Substitutions in a nanobody directed at a Spongiibacter DUF1993 domain-containing protein

Target sequence: MAISLYDASVGTYLQLITSTLSVLDKARVFCEENGRSVESLLDDALCDDMFPLSFQLRSVVHHSLGCIKGLEKGLFTPPTPETLTFDELYQRIVDAKTTLEAVEPQSVNGLADNPMMFKMTGVELPFTAENFVMSFSLPNFYFHTSMVYALLRKAGVPIGKVDFLGPMKMG

Starting nanobody (VHH) sequence: DVQLQESGGGLVQAGGSLRLSCAASGSIFRFMVMGWWRQAPGKEREFVARILLKSIIKLADSVKGRFTISIDSAENTLALQMNRLKPEDTAVYYCFAYDDLEYWGQGTQVTVSS

Folding the sequences together gives this model.
Amino acid sequence: MAISLYDASVGTYLQLITSTLSVLDKARVFCEENGRSVESLLDDALCDDMFPLSFQLRSVVHHSLGCIKGLEKGLFTPPTPETLTFDELYQRIVDAKTTLEAVEPQSVNGLADNPMMFKMTGVELPFTAENFVMSFSLPNFYFHTSMVYALLRKAGVPIGKVDFLGPMKMG
Amino acid sequence: DVQLQESGGGLVQAGGSLRLSCAASGSIFRFMVMGWWRQAPGKEREFVARILLKSIIKLADSVKGRFTISIDSAENTLALQMNRLKPEDTAVYYCFAYDDLEYWGQGTQVTVSS
Repeated sequence: MAISLYDASVGTYLQLITSTLSVLDKARVFCEENGRSVESLLDDALCDDMFPLSFQLRSVVHHSLGCIKGLEKGLFTPPTPETLTFDELYQRIVDAKTTLEAVEPQSVNGLADNPMMFKMTGVELPFTAENFVMSFSLPNFYFHTSMVYALLRKAGVPIGKVDFLGPMKMG
Repeated sequence: DVQLQESGGGLVQAGGSLRLSCAASGSIFRFMVMGWWRQAPGKEREFVARILLKSIIKLADSVKGRFTISIDSAENTLALQMNRLKPEDTAVYYCFAYDDLEYWGQGTQVTVSS
């Protein structure tokens, strides 16, 4: 049987959002045990010209819940700059999880062939909803969730690949 | 964070040429989109040229055949070659880039005298 757009998107987003929250919980415990503020992690970046952990966390939401909201509108736009605390970032991911849990499968599956525009200043890139999910949103989502894992692992948080994968759907 | 810095603006007579450059902090190849916008006094900022995915170029109709946009990988800059300049091209020219956020430079003045 072919996978539905809902299963590919919301199903994937919920799996890795759940694991992201778990990894952040472990980061908080690690910081507490080592006399560090969790805020000290937010500016960590892999390279000088890559986004820090704070932006990686925002992007997990932008490329998951933001994608679903974009499908409903037929429109996706870049995020705006903002500065958030660790607790604010954490809560945004919690809220995204709760919102995604309430999404009905047919509300997403019914949009698969609908037009979807990625719009930024001077550029409009047309997609179908399913092409946007599969070729733009999911690759971005995996990139940013992986960056969250990698930056926390580099900082010393005691996490491994199983923590990143979360609840696999074995059968 | 990304910083964009324009240079190469100035005063030129109608029919003349200028070459604008935009330097980016970090690798210029990180950007999905780079481009140029301009704003004349009392007018809204308007599109001039952009490069998408390092190769797909779009120019505003008003500058086609006169302006060329390119990436200089050796200098890590975006360039705008402006030929056969007209007084109507007088504006502040802004560098634009996107790689998950939109970024704007501070602008460089181009003035074309009759």

The site includes target Phe51, Phe55 and Pro78, met by CDR3, and target Asp49, met by CDR1. A strand-loop-strand segment, target Phe118 to Leu125, receives all three CDRs and some framework. Numbering is sequential along each chain rather than by antibody convention, and residues not marked as the target's belong to the nanobody. All structures and binding effects described here are predicted, not measured.

Step 1, p.Asp100Glu in CDR3, scores above the starting design and becomes the incumbent. Glu100 keeps the contacts with target Phe51 and Phe55 and adds a hydrogen bond to target His144, plausibly because its extra methylene extends the carboxylate's reach.

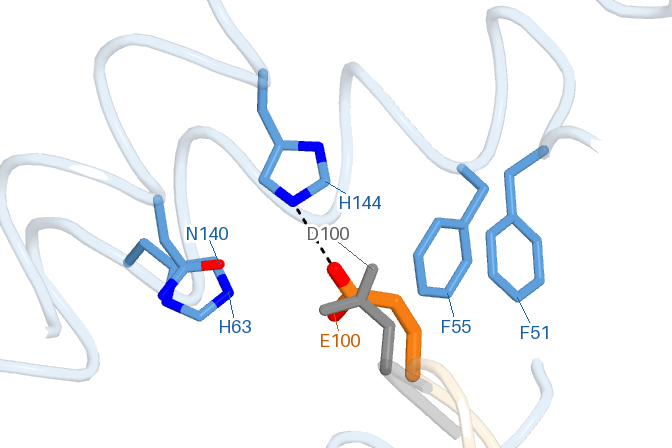
p.Asp100Glu (old side chain gray, new orange) beside target Phe51, Phe55 and His144 (blue). These views use one predicted model apiece and draw its polar contacts as dashes; the text goes by what most predictions agree on, which may be fewer bonds.

Step 2, p.Leu52Phe + p.Glu102His, scores far below the incumbent. Beforehand, CDR2 Leu52 touches target Val123, and CDR3 Glu102 hydrogen-bonds to the backbone and side chain of target Thr121. The variant cannot be placed reliably, so disruption of those bonds is only a possible cause.

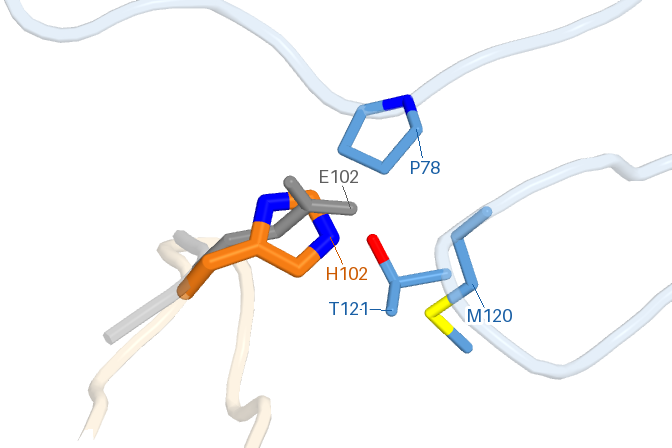
p.Glu102His near target Pro78, Met120 and Thr121.

In step 3, p.Met34Ala + p.Ser55Thr scores about level with the incumbent and is not kept. Neither position, in CDR1 and CDR2 respectively, consistently reaches the target before or after.

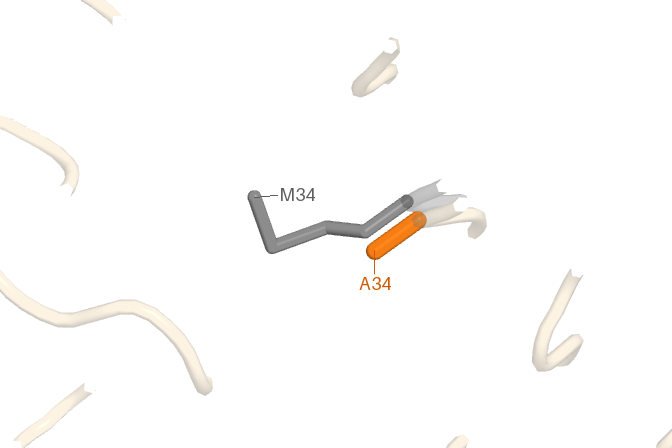
p.Met34Ala, with no target residue near enough to draw.

Step 4, p.Phe96Leu in CDR3, is more likely to bind, by the model, and is adopted. The ring touches target Met120 and Thr121, the leucine only the former. CDR1 Met32 meanwhile gains target Phe118 and Phe136, and Leu52 shifts from target Val123 to target Leu125, suggesting that reduced bulk lets the interface settle differently.

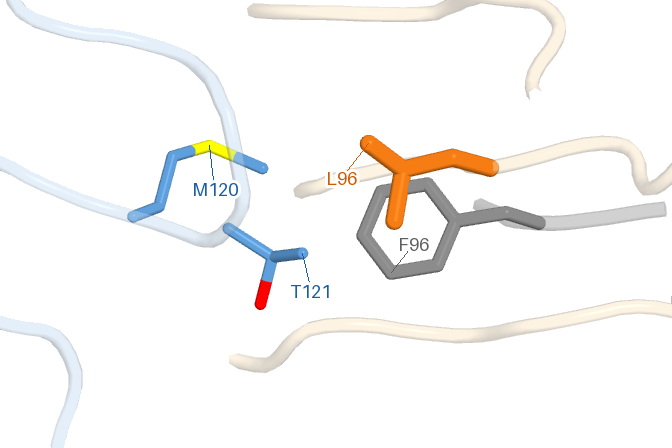
p.Phe96Leu beside target Met120 and Thr121.

With p.Met32Phe, step 5 scores below the incumbent. The ring retains target Phe118 but trades target Phe136 for target Leu125, and Glu100 loses contact with target His144. Flexible methionine may fit this hydrophobic surface better than a rigid ring.

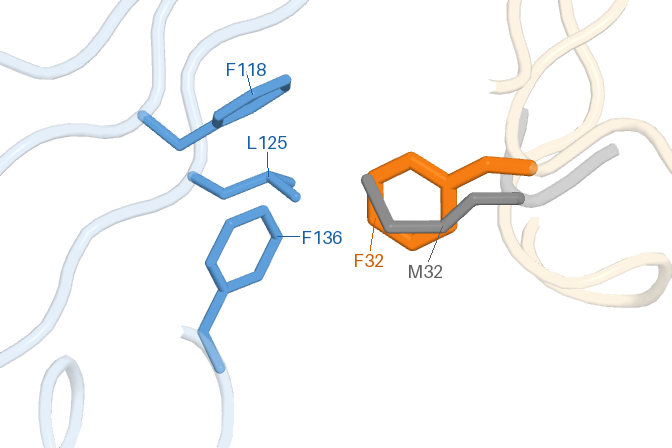
p.Met32Phe among target Phe118, Leu125 and Phe136.

Step 6, p.Asp99Ser + p.Glu102Leu in CDR3, is less likely to bind, by the model. Position 99 only grazes target Phe51 in either form. Leu102 still lies against target Met120, but its nonpolar side chain cannot hydrogen-bond to target Thr121, a likely cost that the pairing does not isolate.

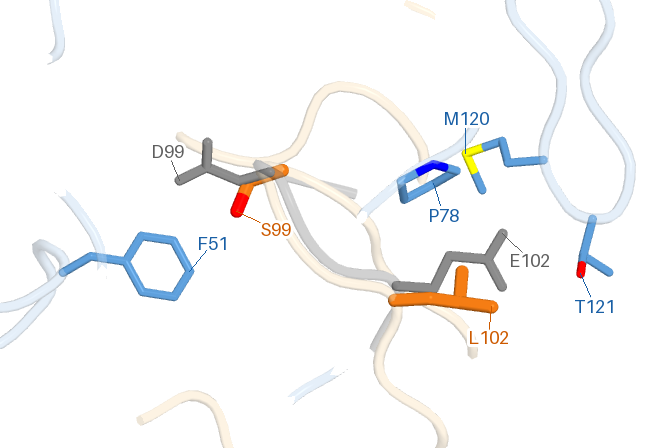
p.Asp99Ser + p.Glu102Leu with target Phe51, Met120 and Thr121.

Step 7 brings p.Gly26Glu + p.Ser27Gln into CDR1 and scores far below the incumbent. Where glycine only brushes target Asp49, Glu26 presses a second negative charge against it. Gln27 also loses the backbone hydrogen bond that Ser27 makes to that aspartate. Repulsion and the missing bond may both contribute.

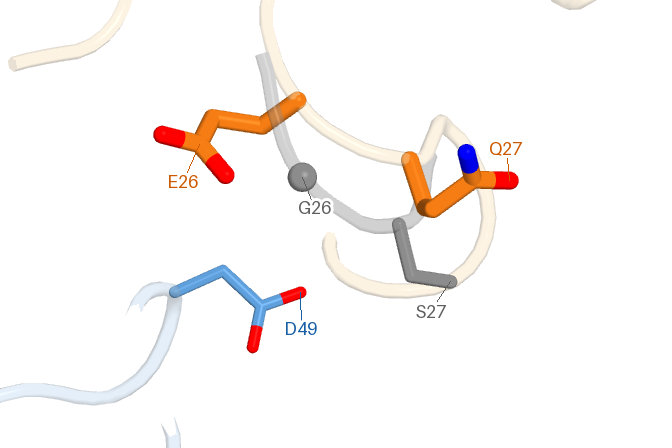
p.Gly26Glu + p.Ser27Gln beside target Asp49.

In step 8, the CDR3 pair p.Tyr98Asn + p.Leu101Phe scores above the incumbent and replaces it. Asn98 gives up target Pro78 and Phe118, keeps target Met120 and hydrogen-bonds to the backbone of target Thr121. CDR2 Arg50 gains a bond to the backbone of target Gly122, so this loop appears to suit polar partners. Phe101 retains target Phe51 and Phe55 while exchanging target Pro79 for target Pro81.

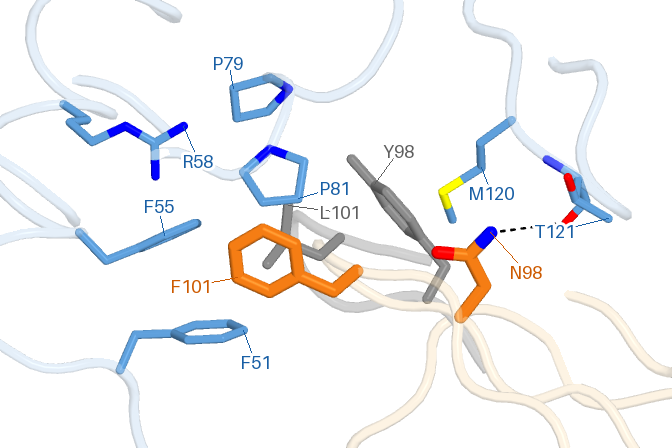
p.Tyr98Asn + p.Leu101Phe with target Phe51, Phe55, Met120 and Thr121.

Step 9, the reversion p.Asn98Tyr, scores below the incumbent. Tyrosine recovers target Pro78 and Phe118, but the bonds from positions 98 and 50 to the target backbone disappear. Because Phe101 stays, this isolates a benefit of Asn98, probably from hydrogen bonding.

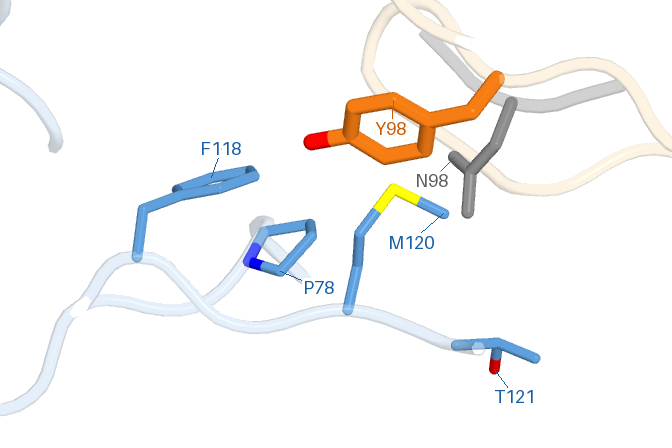
p.Asn98Tyr among target Pro78, Phe118, Met120 and Thr121.

Step 10, p.Ser27Asn + p.Phe101Ile, is more likely to bind, by the model, and is carried forward. Ser27 has by now lost stable contact, and Asn27 restores the backbone hydrogen bond to target Asp49. Ile101 drops target Pro81 but holds target Phe51 and Phe55, so an aliphatic side chain seems sufficient there. Neither substitution can be credited alone.

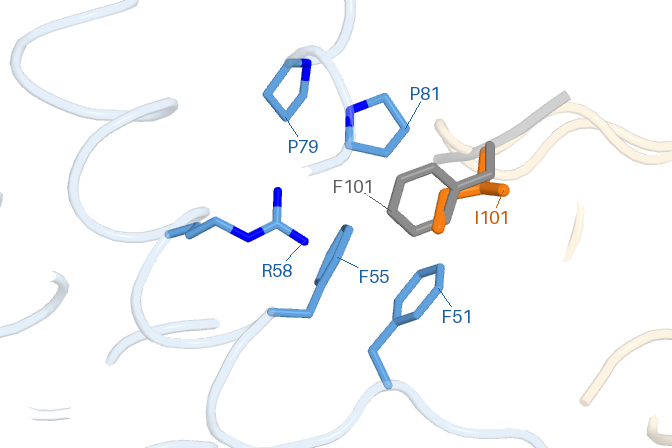
p.Phe101Ile near target Phe51, Phe55 and Pro81.

For step 11, p.Arg30Leu + p.Glu100Ile scores below the incumbent. In CDR1, a hydrogen bond from Arg30 to the backbone of target Asp49 gives way to simple contact, and Asn27 loses its bond too. Ile100 adds target Phe51 and Phe55 to the glutamate's current partner, target Pro78, but the extra hydrophobic contact apparently does not compensate.

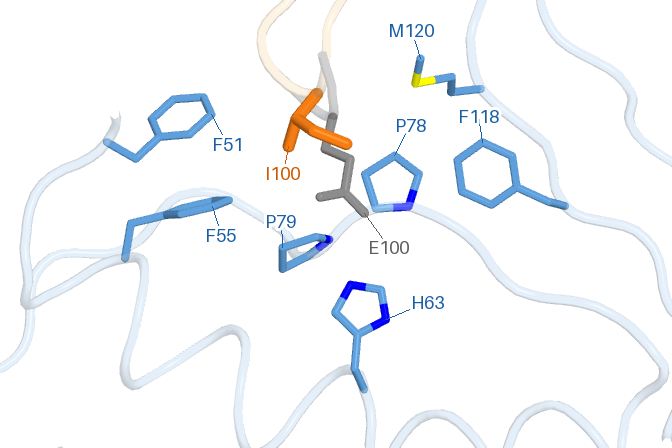
p.Glu100Ile among target Phe51, Phe55 and Pro78.

Step 12, p.Val33Tyr in CDR1, is far less likely to bind, by the model. Both side chains rest on target Gly122 and Val123, but with tyrosine Arg50 loses its bond to target Gly122, and Glu100 moves from target Pro78 to target Phe55 and His144. The larger ring may crowd the loop and shift the nanobody.

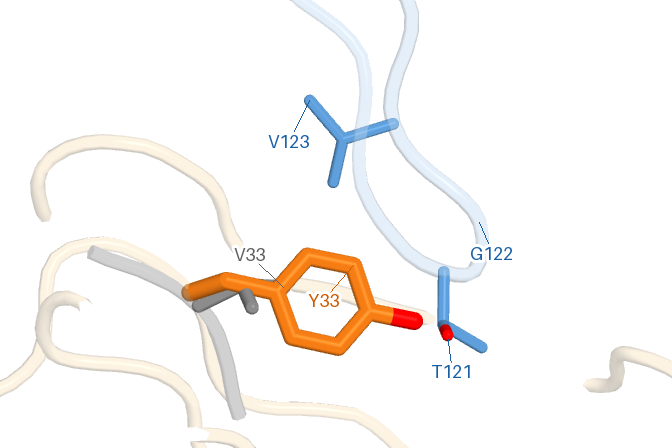
p.Val33Tyr beside target Thr121, Gly122 and Val123.

Step 13 combines p.Asn98Tyr + p.Asp99Glu and scores far below the incumbent. Position 99 keeps target Phe51, while positions 98 and 50 again lose their bonds to the target backbone. This echoes step 9, though the contacts do not explain the larger drop.

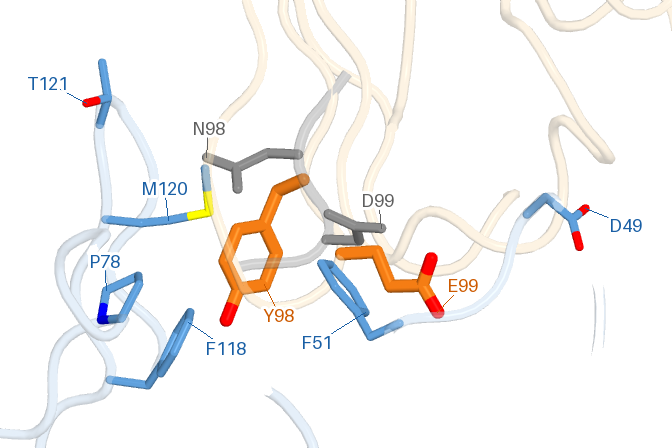
p.Asn98Tyr + p.Asp99Glu with target Phe51, Pro78, Phe118 and Met120.

In step 14, p.Glu100Tyr + p.Glu102Thr is far less likely to bind, by the model. It removes one glutamate touching target Pro78 and another hydrogen-bonded to target Thr121. No dependable arrangement of the complex emerges, leaving the cause unresolved.

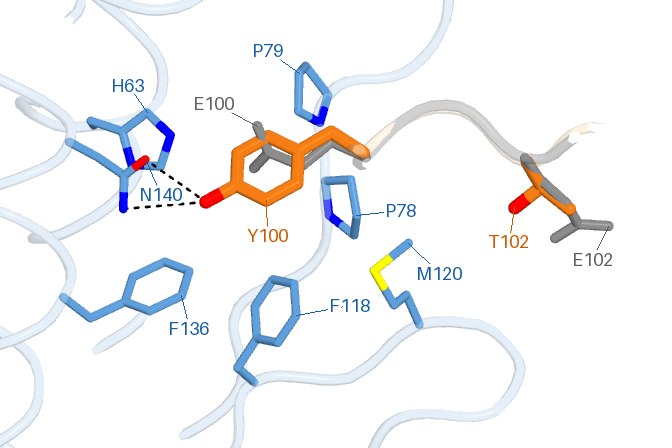
p.Glu100Tyr + p.Glu102Thr near target His63, Pro78 and Met120.

Step 15, p.Asn98Glu + p.Asp99Phe, scores far below the incumbent. Glu98 preserves the asparagine's contacts, but position 99 leaves target Phe51 for target Phe136, and Val33 and Arg50 both lose target Gly122. Either the new ring or a charge beside target Met120 could be responsible.

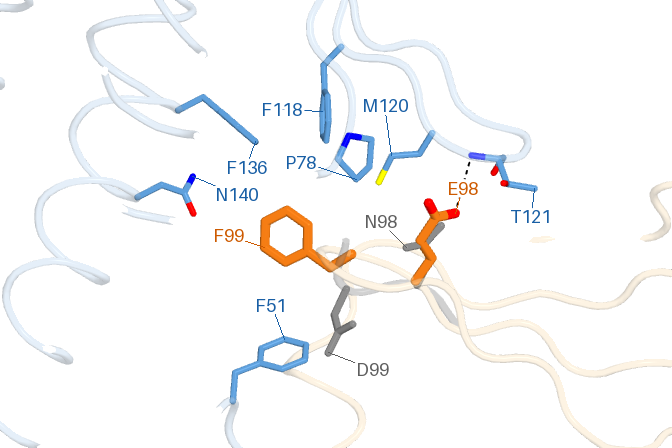
p.Asn98Glu + p.Asp99Phe with target Phe51, Met120, Thr121 and Phe136.

The best design is that of step 10, carrying p.Ser27Asn + p.Phe96Leu + p.Tyr98Asn + p.Asp100Glu + p.Leu101Ile. It scores far above the start, with moderate confidence in its predicted interface.

Final sequence: DVQLQESGGGLVQAGGSLRLSCAASGNIFRFMVMGWWRQAPGKEREFVARILLKSIIKLADSVKGRFTISIDSAENTLALQMNRLKPEDTAVYYCLANDEIEYWGQGTQVTVSS

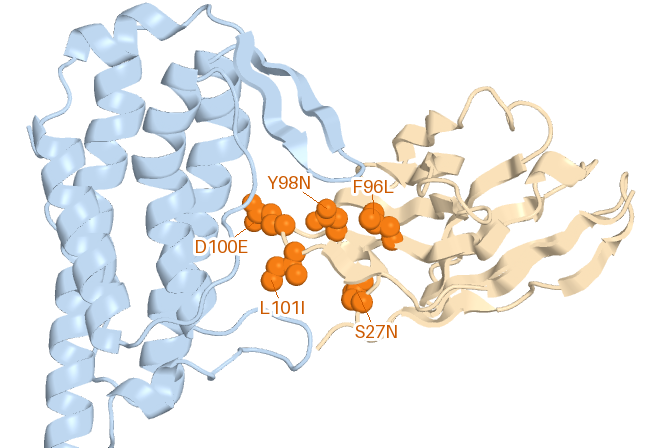
The final complex, with the target pale blue, the nanobody pale orange and the substituted side chains as orange spheres.

The predictions favor polar partners for the target's Thr121–Gly122 loop, namely Asn98, Glu102 and Arg50. Around them, Trp37 and the nonaromatic hydrophobic side chains of Met32, Val33, Leu52 and Leu96 cover the loop and its flanking strands. Target Phe51 and Phe55 take a hydrophobic residue such as Ile101, glutamate is preferred to aspartate at position 100, and Asn27 and Arg30 supply hydrogen bonds at target Asp49. Single substitutions argue against the aromatic rings tried at positions 32, 33, 96 and 98. Paired substitutions, less conclusively, argue against replacing Glu102, making position 30 nonpolar or placing an acid beside target Asp49.